Reshaping a nanobody against a CoA-binding protein

The target is a CoA-binding protein from a Spirochaetota bacterium, possibly one domain of it: MENLIRDYLIGKTFAVVGASRNPSKFGYQVFRNLLMRGKTVYPINPNIDEIDGIKVYKSIIEIPEVPFGAHFIVPPTVTEKVLEDVIKKGINYVWMQPGSESKRAIELCKNNGINVIYNRCILQIPV

The starting nanobody, numbered straight along its chain, is: EVQLVESGGGTVQPGGSLRLSCEVSGTLFGVLRFGWDRQAPGKQRELVATIRPDGKTDYADSVKGRFAISRDKDKNTVYLEMNNLKPEDTAVYYCDVLRPLDRPGRYDLSWGQGTQVTVSS

Backbone model:
Amino acid sequence: MENLIRDYLIGKTFAVVGASRNPSKFGYQVFRNLLMRGKTVYPINPNIDEIDGIKVYKSIIEIPEVPFGAHFIVPPTVTEKVLEDVIKKGINYVWMQPGSESKRAIELCKNNGINVIYNRCILQIPV
Amino acid sequence: EVQLVESGGGTVQPGGSLRLSCEVSGTLFGVLRFGWDRQAPGKQRELVATIRPDGKTDYADSVKGRFAISRDKDKNTVYLEMNNLKPEDTAVYYCDVLRPLDRPGRYDLSWGQGTQVTVSS
Repeated sequence: MENLIRDYLIGKTFAVVGASRNPSKFGYQVFRNLLMRGKTVYPINPNIDEIDGIKVYKSIIEIPEVPFGAHFIVPPTVTEKVLEDVIKKGINYVWMQPGSESKRAIELCKNNGINVIYNRCILQIPV
Repeated sequence: EVQLVESGGGTVQPGGSLRLSCEVSGTLFGVLRFGWDRQAPGKQRELVATIRPDGKTDYADSVKGRFAISRDKDKNTVYLEMNNLKPEDTAVYYCDVLRPLDRPGRYDLSWGQGTQVTVSS
């Protein structure tokens, strides 16, 4: 797990699935954390158009490039559905924040050769 | 390049008030929003309030109704009015600015040196 986390944090481009406008929600905090790390960040949320003036994409498919990784802050059933888009897009790294994972979602990543991180909070790792 | 200098911090009793100021200078072209963060000892840095150039504001749940962010365009100064202060508000407060870079998904988030706010009984 620690080697996967290191490899993930070396990556430069990320989708953030479940990005939020609310500064108190993990979806905002993770989005901001990746910005503080100097990453290119594409927020994904079908229900909002922008966060802090930054364009929000409706889906991973709409991103204008293939991100290195996808970070999940959504309920497990949403994680499972959006992973279909992760596979189609060709994203090879996934991090499921605590509460976003399921056994089915983790197995789907493994069966498709996707490196998966779970049961770890990126906010507890120094920037 | 943008430079930010925070001031107005200090020690107050619970229930007290403070006004923080942030003088912003340098290249402000394309600024998306200004904000105030804070970091208490041993805690994660958290965003407290934001204000956009059009005046739209957002607040963390922990400070709603107690804090107010505002901006004076003529002085290029961002303020944080803090009322009904509590011991848990004790932190270093940072002013920040978010700007786009030359590509989609690329942004610059800059902040100042911070100003200490201590709320002690």

All structures and binding changes here come from a computer model judging predicted interfaces, and none is measured.

Q: In CDR3, the binder's Leu109 rests against the target's Arg32. What follows from changing leucine 109 to phenylalanine?

A: Predicted binding is improved, and this becomes the running best. Phe109 keeps the contact with Arg32 and also reaches the target's Leu35 and Met36. The larger ring probably covers more of this greasy helical surface.

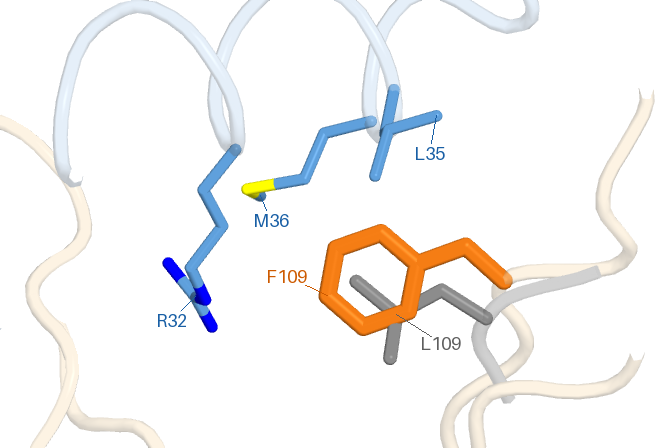
Leucine 109 to phenylalanine beside target Arg32, Leu35 and Met36, with the old side chain gray, the new one orange and the target's residues blue. Each close-up shows one of several predicted models, with close polar atoms joined by dashes; some don't hold up in repeat predictions, and the text doesn't count them.

Q: The binder's Asp58, in CDR2, has no stable contact with the target. How does aspartate 58 to asparagine fare?

A: It comes out ahead in the prediction and is kept. Asn58 hydrogen bonds to the backbone of the target's Arg21 and lies against Pro23. An amide can donate a hydrogen bond where a carboxylate cannot, which may explain the gain.

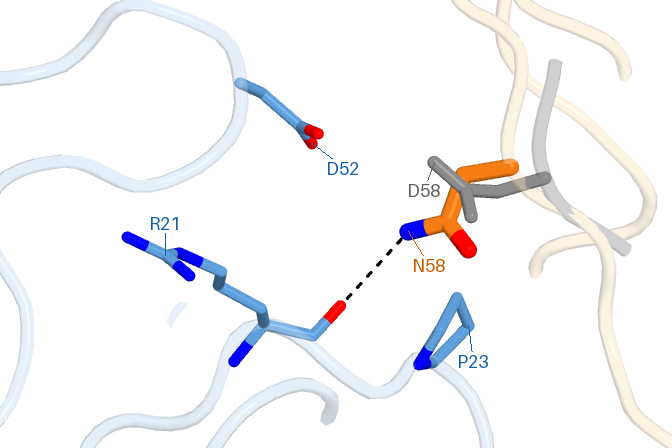
Aspartate 58 to asparagine, with target Arg21, Pro23 and Asp52.

Q: Pro100, in the binder's CDR3, makes no lasting target contact. What does proline 100 to alanine do?

A: Predicted binding is essentially unchanged, so the running best stays. Ala100 is also out of contact, although the binder's Leu32 now meets target Ile54 and its Leu98 meets target Leu35. The loop seems not to need proline's rigidity here.

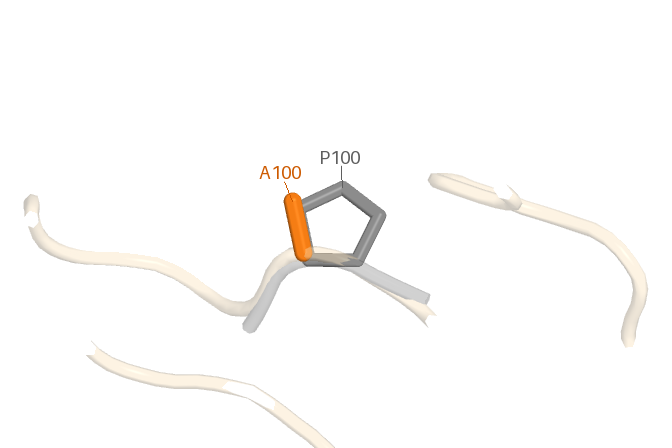
Proline 100 to alanine, with no target residue close enough to draw.

Q: The binder's Leu32 touches target Gly53, its Asn58 holds Arg21 and Pro23, and its Leu98 sits on Ile54. What about leucine 32 to valine, asparagine 58 to histidine and leucine 98 to glutamate together?

A: The variant falls far behind in the prediction and is dropped. The model cannot place it on the target with confidence. Putting a charge against the oily Ile54 could be costly, but the three replacements cannot be separated.

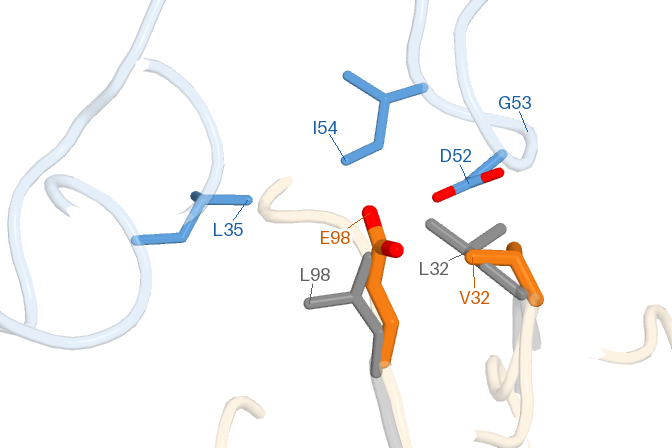
Leucine 98 to glutamate and leucine 32 to valine, laid onto the earlier design's pose, with target Leu35, Asp52, Gly53 and Ile54.

Q: Phe34, in the binder's CDR1, has no steady contact with the target. How does phenylalanine 34 to tyrosine compare?

A: Predicted binding is reduced, and Phe34 stays in the running best. Tyr34 makes no steady contact either, while the binder's Trp111 gains one with target Met36. The contacts do not explain the loss.

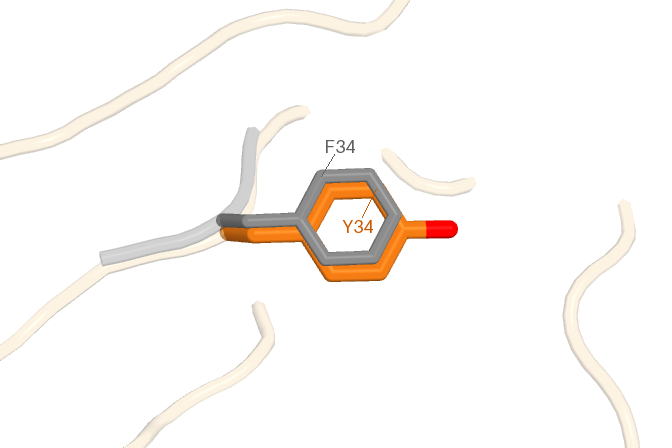
Phenylalanine 34 to tyrosine, with no target residue within drawing range.

Q: The binder's Leu101, in CDR3, does not consistently touch the target. What comes of leucine 101 to alanine?

A: This step comes out behind in the prediction and is set aside. Ala101 remains off the target, but the binder's Arg106 loses its packing on target Thr40, and its Arg103 hydrogen bonds there instead. Leu101 may help shape the loop.

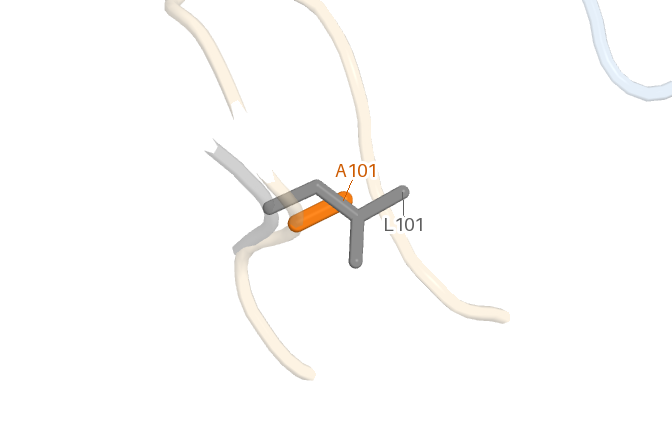
Leucine 101 to alanine, with no target residue near enough to show.

Q: The binder's Arg33, in CDR1, lies on target Asp52, close to the like charge of target Arg32. Its Phe109 covers Arg32, Leu35 and Met36. What happens with arginine 33 to lysine plus phenylalanine 109 to leucine?

A: Predicted binding is sharply reduced, and the pair is discarded. No reliable pose emerges. Lysine keeps the positive charge, and leucine undoes the first step, but the share of each in so large a drop is unknown.

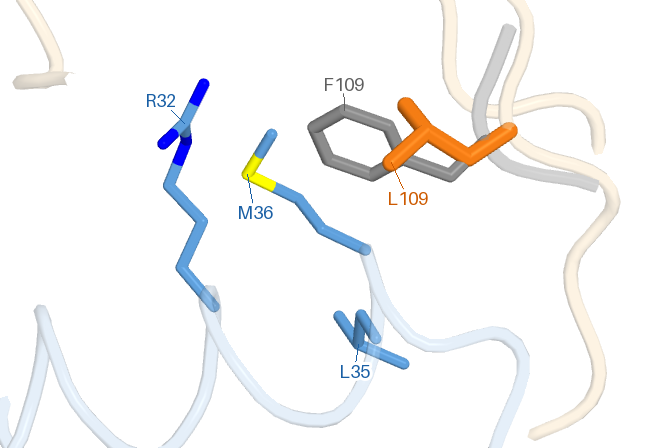
Phenylalanine 109 to leucine, laid onto the earlier design's pose, with target Arg32, Leu35 and Met36.

Q: The binder's Arg33 still sits by target Asp52 and Arg32, and its Pro100 is still out of contact. How about arginine 33 to leucine with proline 100 to alanine?

A: The pair comes out ahead in the prediction, and both enter the running best. Leu33 still packs against Asp52, and Ala100 stays clear of the target. The binder's Leu32 gains target Ile54, its Leu98 shifts from Ile54 to Leu35, and its Trp111 reaches Met36, while its Asp61 stops packing on Ser24. Since Ala100 alone made no difference, Leu33 is the likelier source of the gain, perhaps by relieving repulsion with target Arg32.

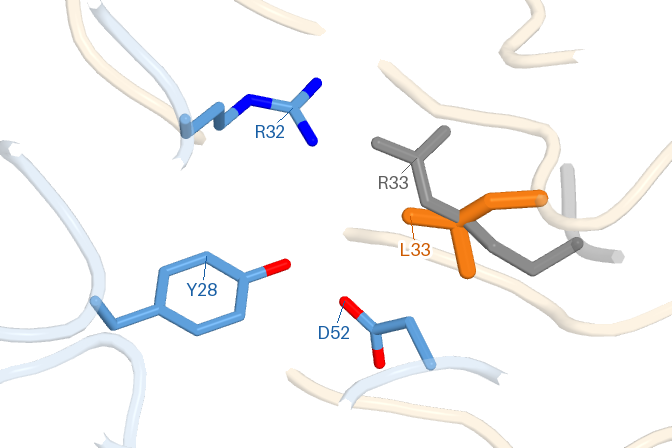
Arginine 33 to leucine, with target Tyr28, Arg32 and Asp52.

Q: In CDR2, the binder's Arg52 forms a salt bridge with target Glu50. What is the effect of arginine 52 to serine?

A: Predicted binding is reduced, so Arg52 is retained. Ser52 has no steady target contact. The binder's Gln44 also loses its hydrogen bond to target Leu123 and its contact with Gln124, and its Pro104 loses a backbone hydrogen bond to Tyr42. Short, neutral serine cannot supply the bridge, which may help position the whole nanobody.

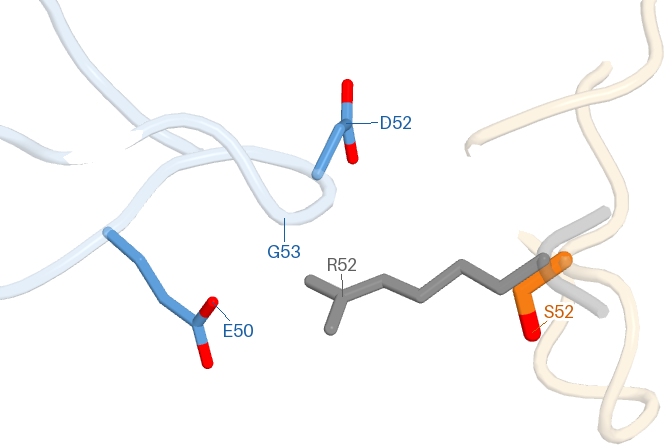
Arginine 52 to serine, with target Glu50, Asp52 and Gly53.

Q: The binder's Arg52 pairs with target Glu50, and its Gly105, in CDR3, bonds backbone to backbone with target Val41. What if a step combines arginine 52 to tyrosine and glycine 105 to arginine?

A: The prediction puts it far behind, and neither is kept. Tyr52 packs and hydrogen bonds with target Asp52, while Arg105 lies on Tyr42 and hydrogen bonds to Tyr57. However, the salt bridge and the Val41 bond vanish, as do the binder's Pro104 bond to Tyr42 and Arg106 contact with Thr40. The new contacts seem a poor trade, though either replacement could be responsible.

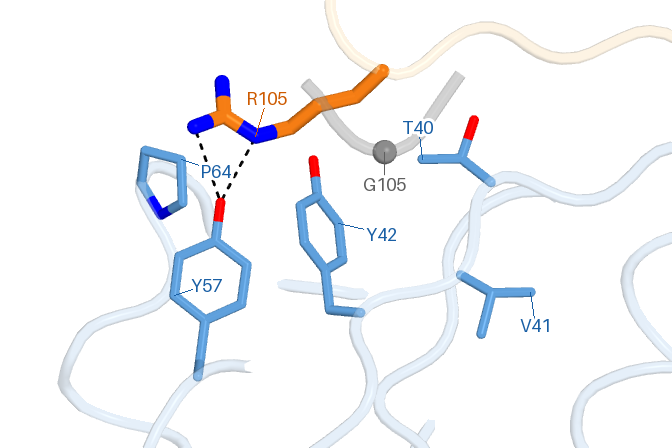
Glycine 105 to arginine, with target Thr40, Val41, Tyr42, Tyr57 and Pro64.

Q: The binder's Leu33 touches target Asp52, its Asp102 in CDR3 has no steady partner, and its Phe109 spans Arg32, Leu35 and Met36. What results from leucine 33 to tyrosine, aspartate 102 to glycine and phenylalanine 109 to leucine?

A: The prediction is about level, and the running best stands. Tyr33 keeps Asp52 and hydrogen bonds to target Arg32, Gly102 stays out of contact, and Leu109 holds Arg32 and Leu35 but misses Met36. Elsewhere, the binder gains packing on target Ser24, Ile54 and Pro64 but loses hydrogen bonds to Ser24 and Leu123. Gains and losses may cancel, and Leu109 is evidently tolerable in this company.

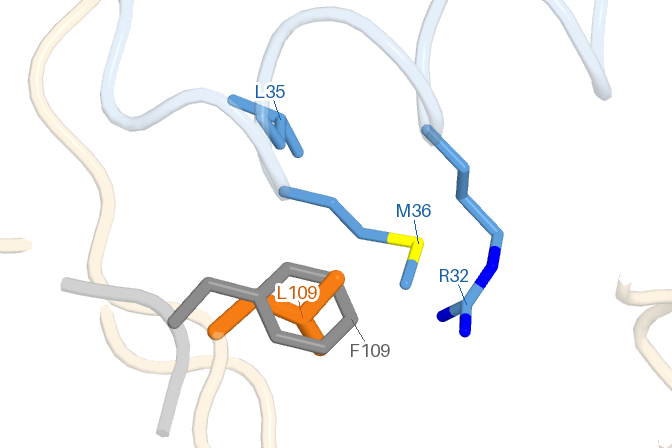
Phenylalanine 109 to leucine, with target Arg32, Leu35 and Met36.

Q: The binder's Thr50, in CDR2, grazes target Tyr28 and Arg32, and its Tyr107, in CDR3, packs against Leu35 and Ile54. How do threonine 50 to methionine and tyrosine 107 to methionine fare together?

A: Predicted binding is greatly reduced, and both are left behind. The model finds no convincing pose. Met50 might crowd the interface, or flexible Met107 might be a poor substitute for a flat ring.

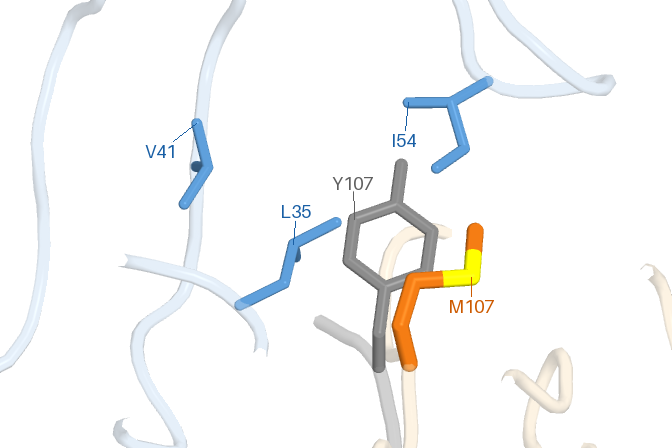
Tyrosine 107 to methionine, with target Leu35, Val41 and Ile54.

Q: With the binder's Tyr107 resting on target Leu35 and Ile54, what does tyrosine 107 to alanine do alone?

A: It comes out far behind in the prediction, so Tyr107 stays. Ala107 only brushes those two residues. The binder also loses Leu47's contact with target Arg32, Leu98's with Leu35, and Arg52's salt bridge to Glu50. The ring probably fills a hydrophobic patch and steadies the surrounding interface.

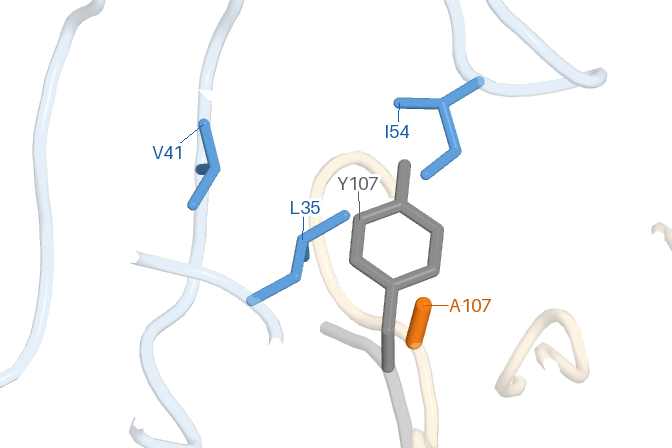
Tyrosine 107 to alanine, with target Leu35, Val41 and Ile54.

Q: The backbone of the binder's Pro104, in CDR3, hydrogen bonds to target Tyr42. What follows from proline 104 to tyrosine?

A: A large reduction in predicted binding rules it out. No trustworthy pose remains to inspect. Proline may hold the loop in shape against the target's strand, or tyrosine may simply be too bulky.

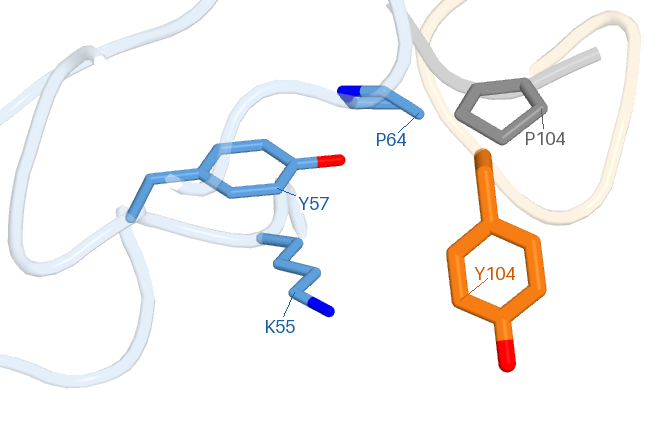
Proline 104 to tyrosine, with target Lys55, Tyr57 and Pro64.

Q: The binder's Leu33 lies against target Asp52, and its Phe109 against Arg32, Leu35 and Met36. What about leucine 33 to isoleucine with phenylalanine 109 to serine?

A: This pair lands far behind in the prediction and is not carried forward. Its placement on the target is uncertain. Small, polar serine would likely leave the hydrophobic surface uncovered, though isoleucine's different branching could also matter.

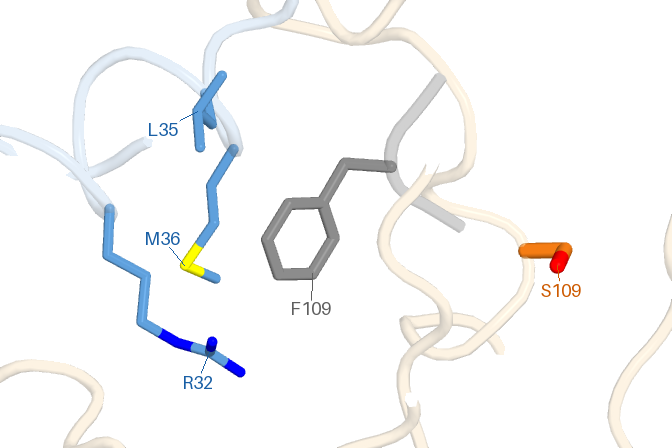
Phenylalanine 109 to serine, laid onto the earlier design's pose, with target Arg32, Leu35 and Met36.

Q: The binder's Phe29 and Phe34 in CDR1, and Asp102 in CDR3, all lack steady target contacts. What comes of phenylalanine 29 to serine, phenylalanine 34 to tyrosine and aspartate 102 to glycine?

A: Predicted binding is improved, and all three join the running best. None of the new residues steadily touches the target, so contacts offer no explanation. Loop shape may be involved, but no single replacement can be credited, and Tyr34 alone came out behind on an earlier design.

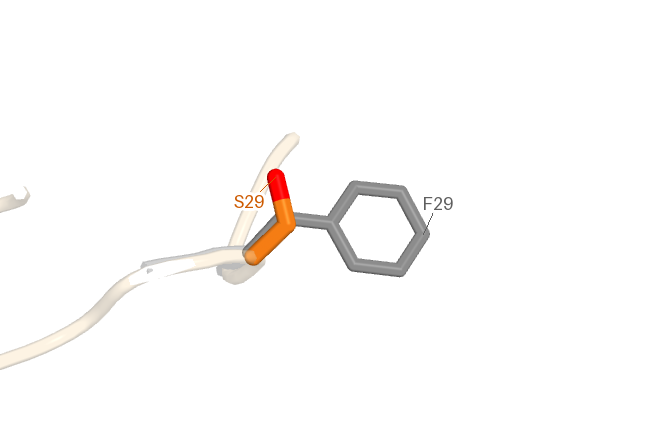
Phenylalanine 29 to serine, with no target residue close enough to draw.

That design is the best overall, far ahead of the start in predicted binding and with a confidently modelled interface. It carries Ser29, Leu33, Tyr34, Asn58, Ala100, Gly102 and Phe109.

The final sequence is: EVQLVESGGGTVQPGGSLRLSCEVSGTLSGVLLYGWDRQAPGKQRELVATIRPDGKTNYADSVKGRFAISRDKDKNTVYLEMNNLKPEDTAVYYCDVLRALGRPGRYDFSWGQGTQVTVSS

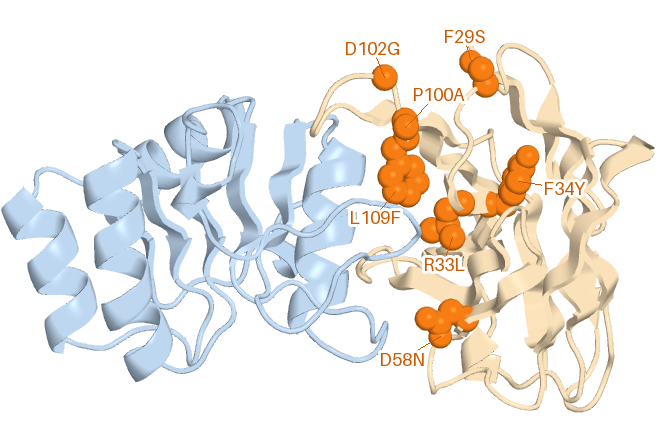
The whole final complex, with the target pale blue, the binder pale orange and the side chains that differ from the start as orange spheres.

The predictions favor broad hydrophobic cover of the target's Leu35, Met36 and Ile54. Aromatic rings at binder positions 107 and 109 suit this surface, flanked by Leu32, Leu98 and Trp111. Near the target's Arg32, which forms salt bridges with binder Asp37 and Asp96 and packs against Leu47, they favor an uncharged residue such as leucine at binder position 33.

Around that core, they favor binder Arg52 facing target Glu50, asparagine over aspartate at binder position 58 beside target Pro23, and binder Pro104 and Gly105 making backbone bonds to target Tyr42 and Val41. They argue against shrinking binder Tyr107, Arg52 or Leu101 and against tyrosine at 104. Less certainly, because these changes came in groups, they disfavor glutamate at 98, arginine at 105 and serine at 109.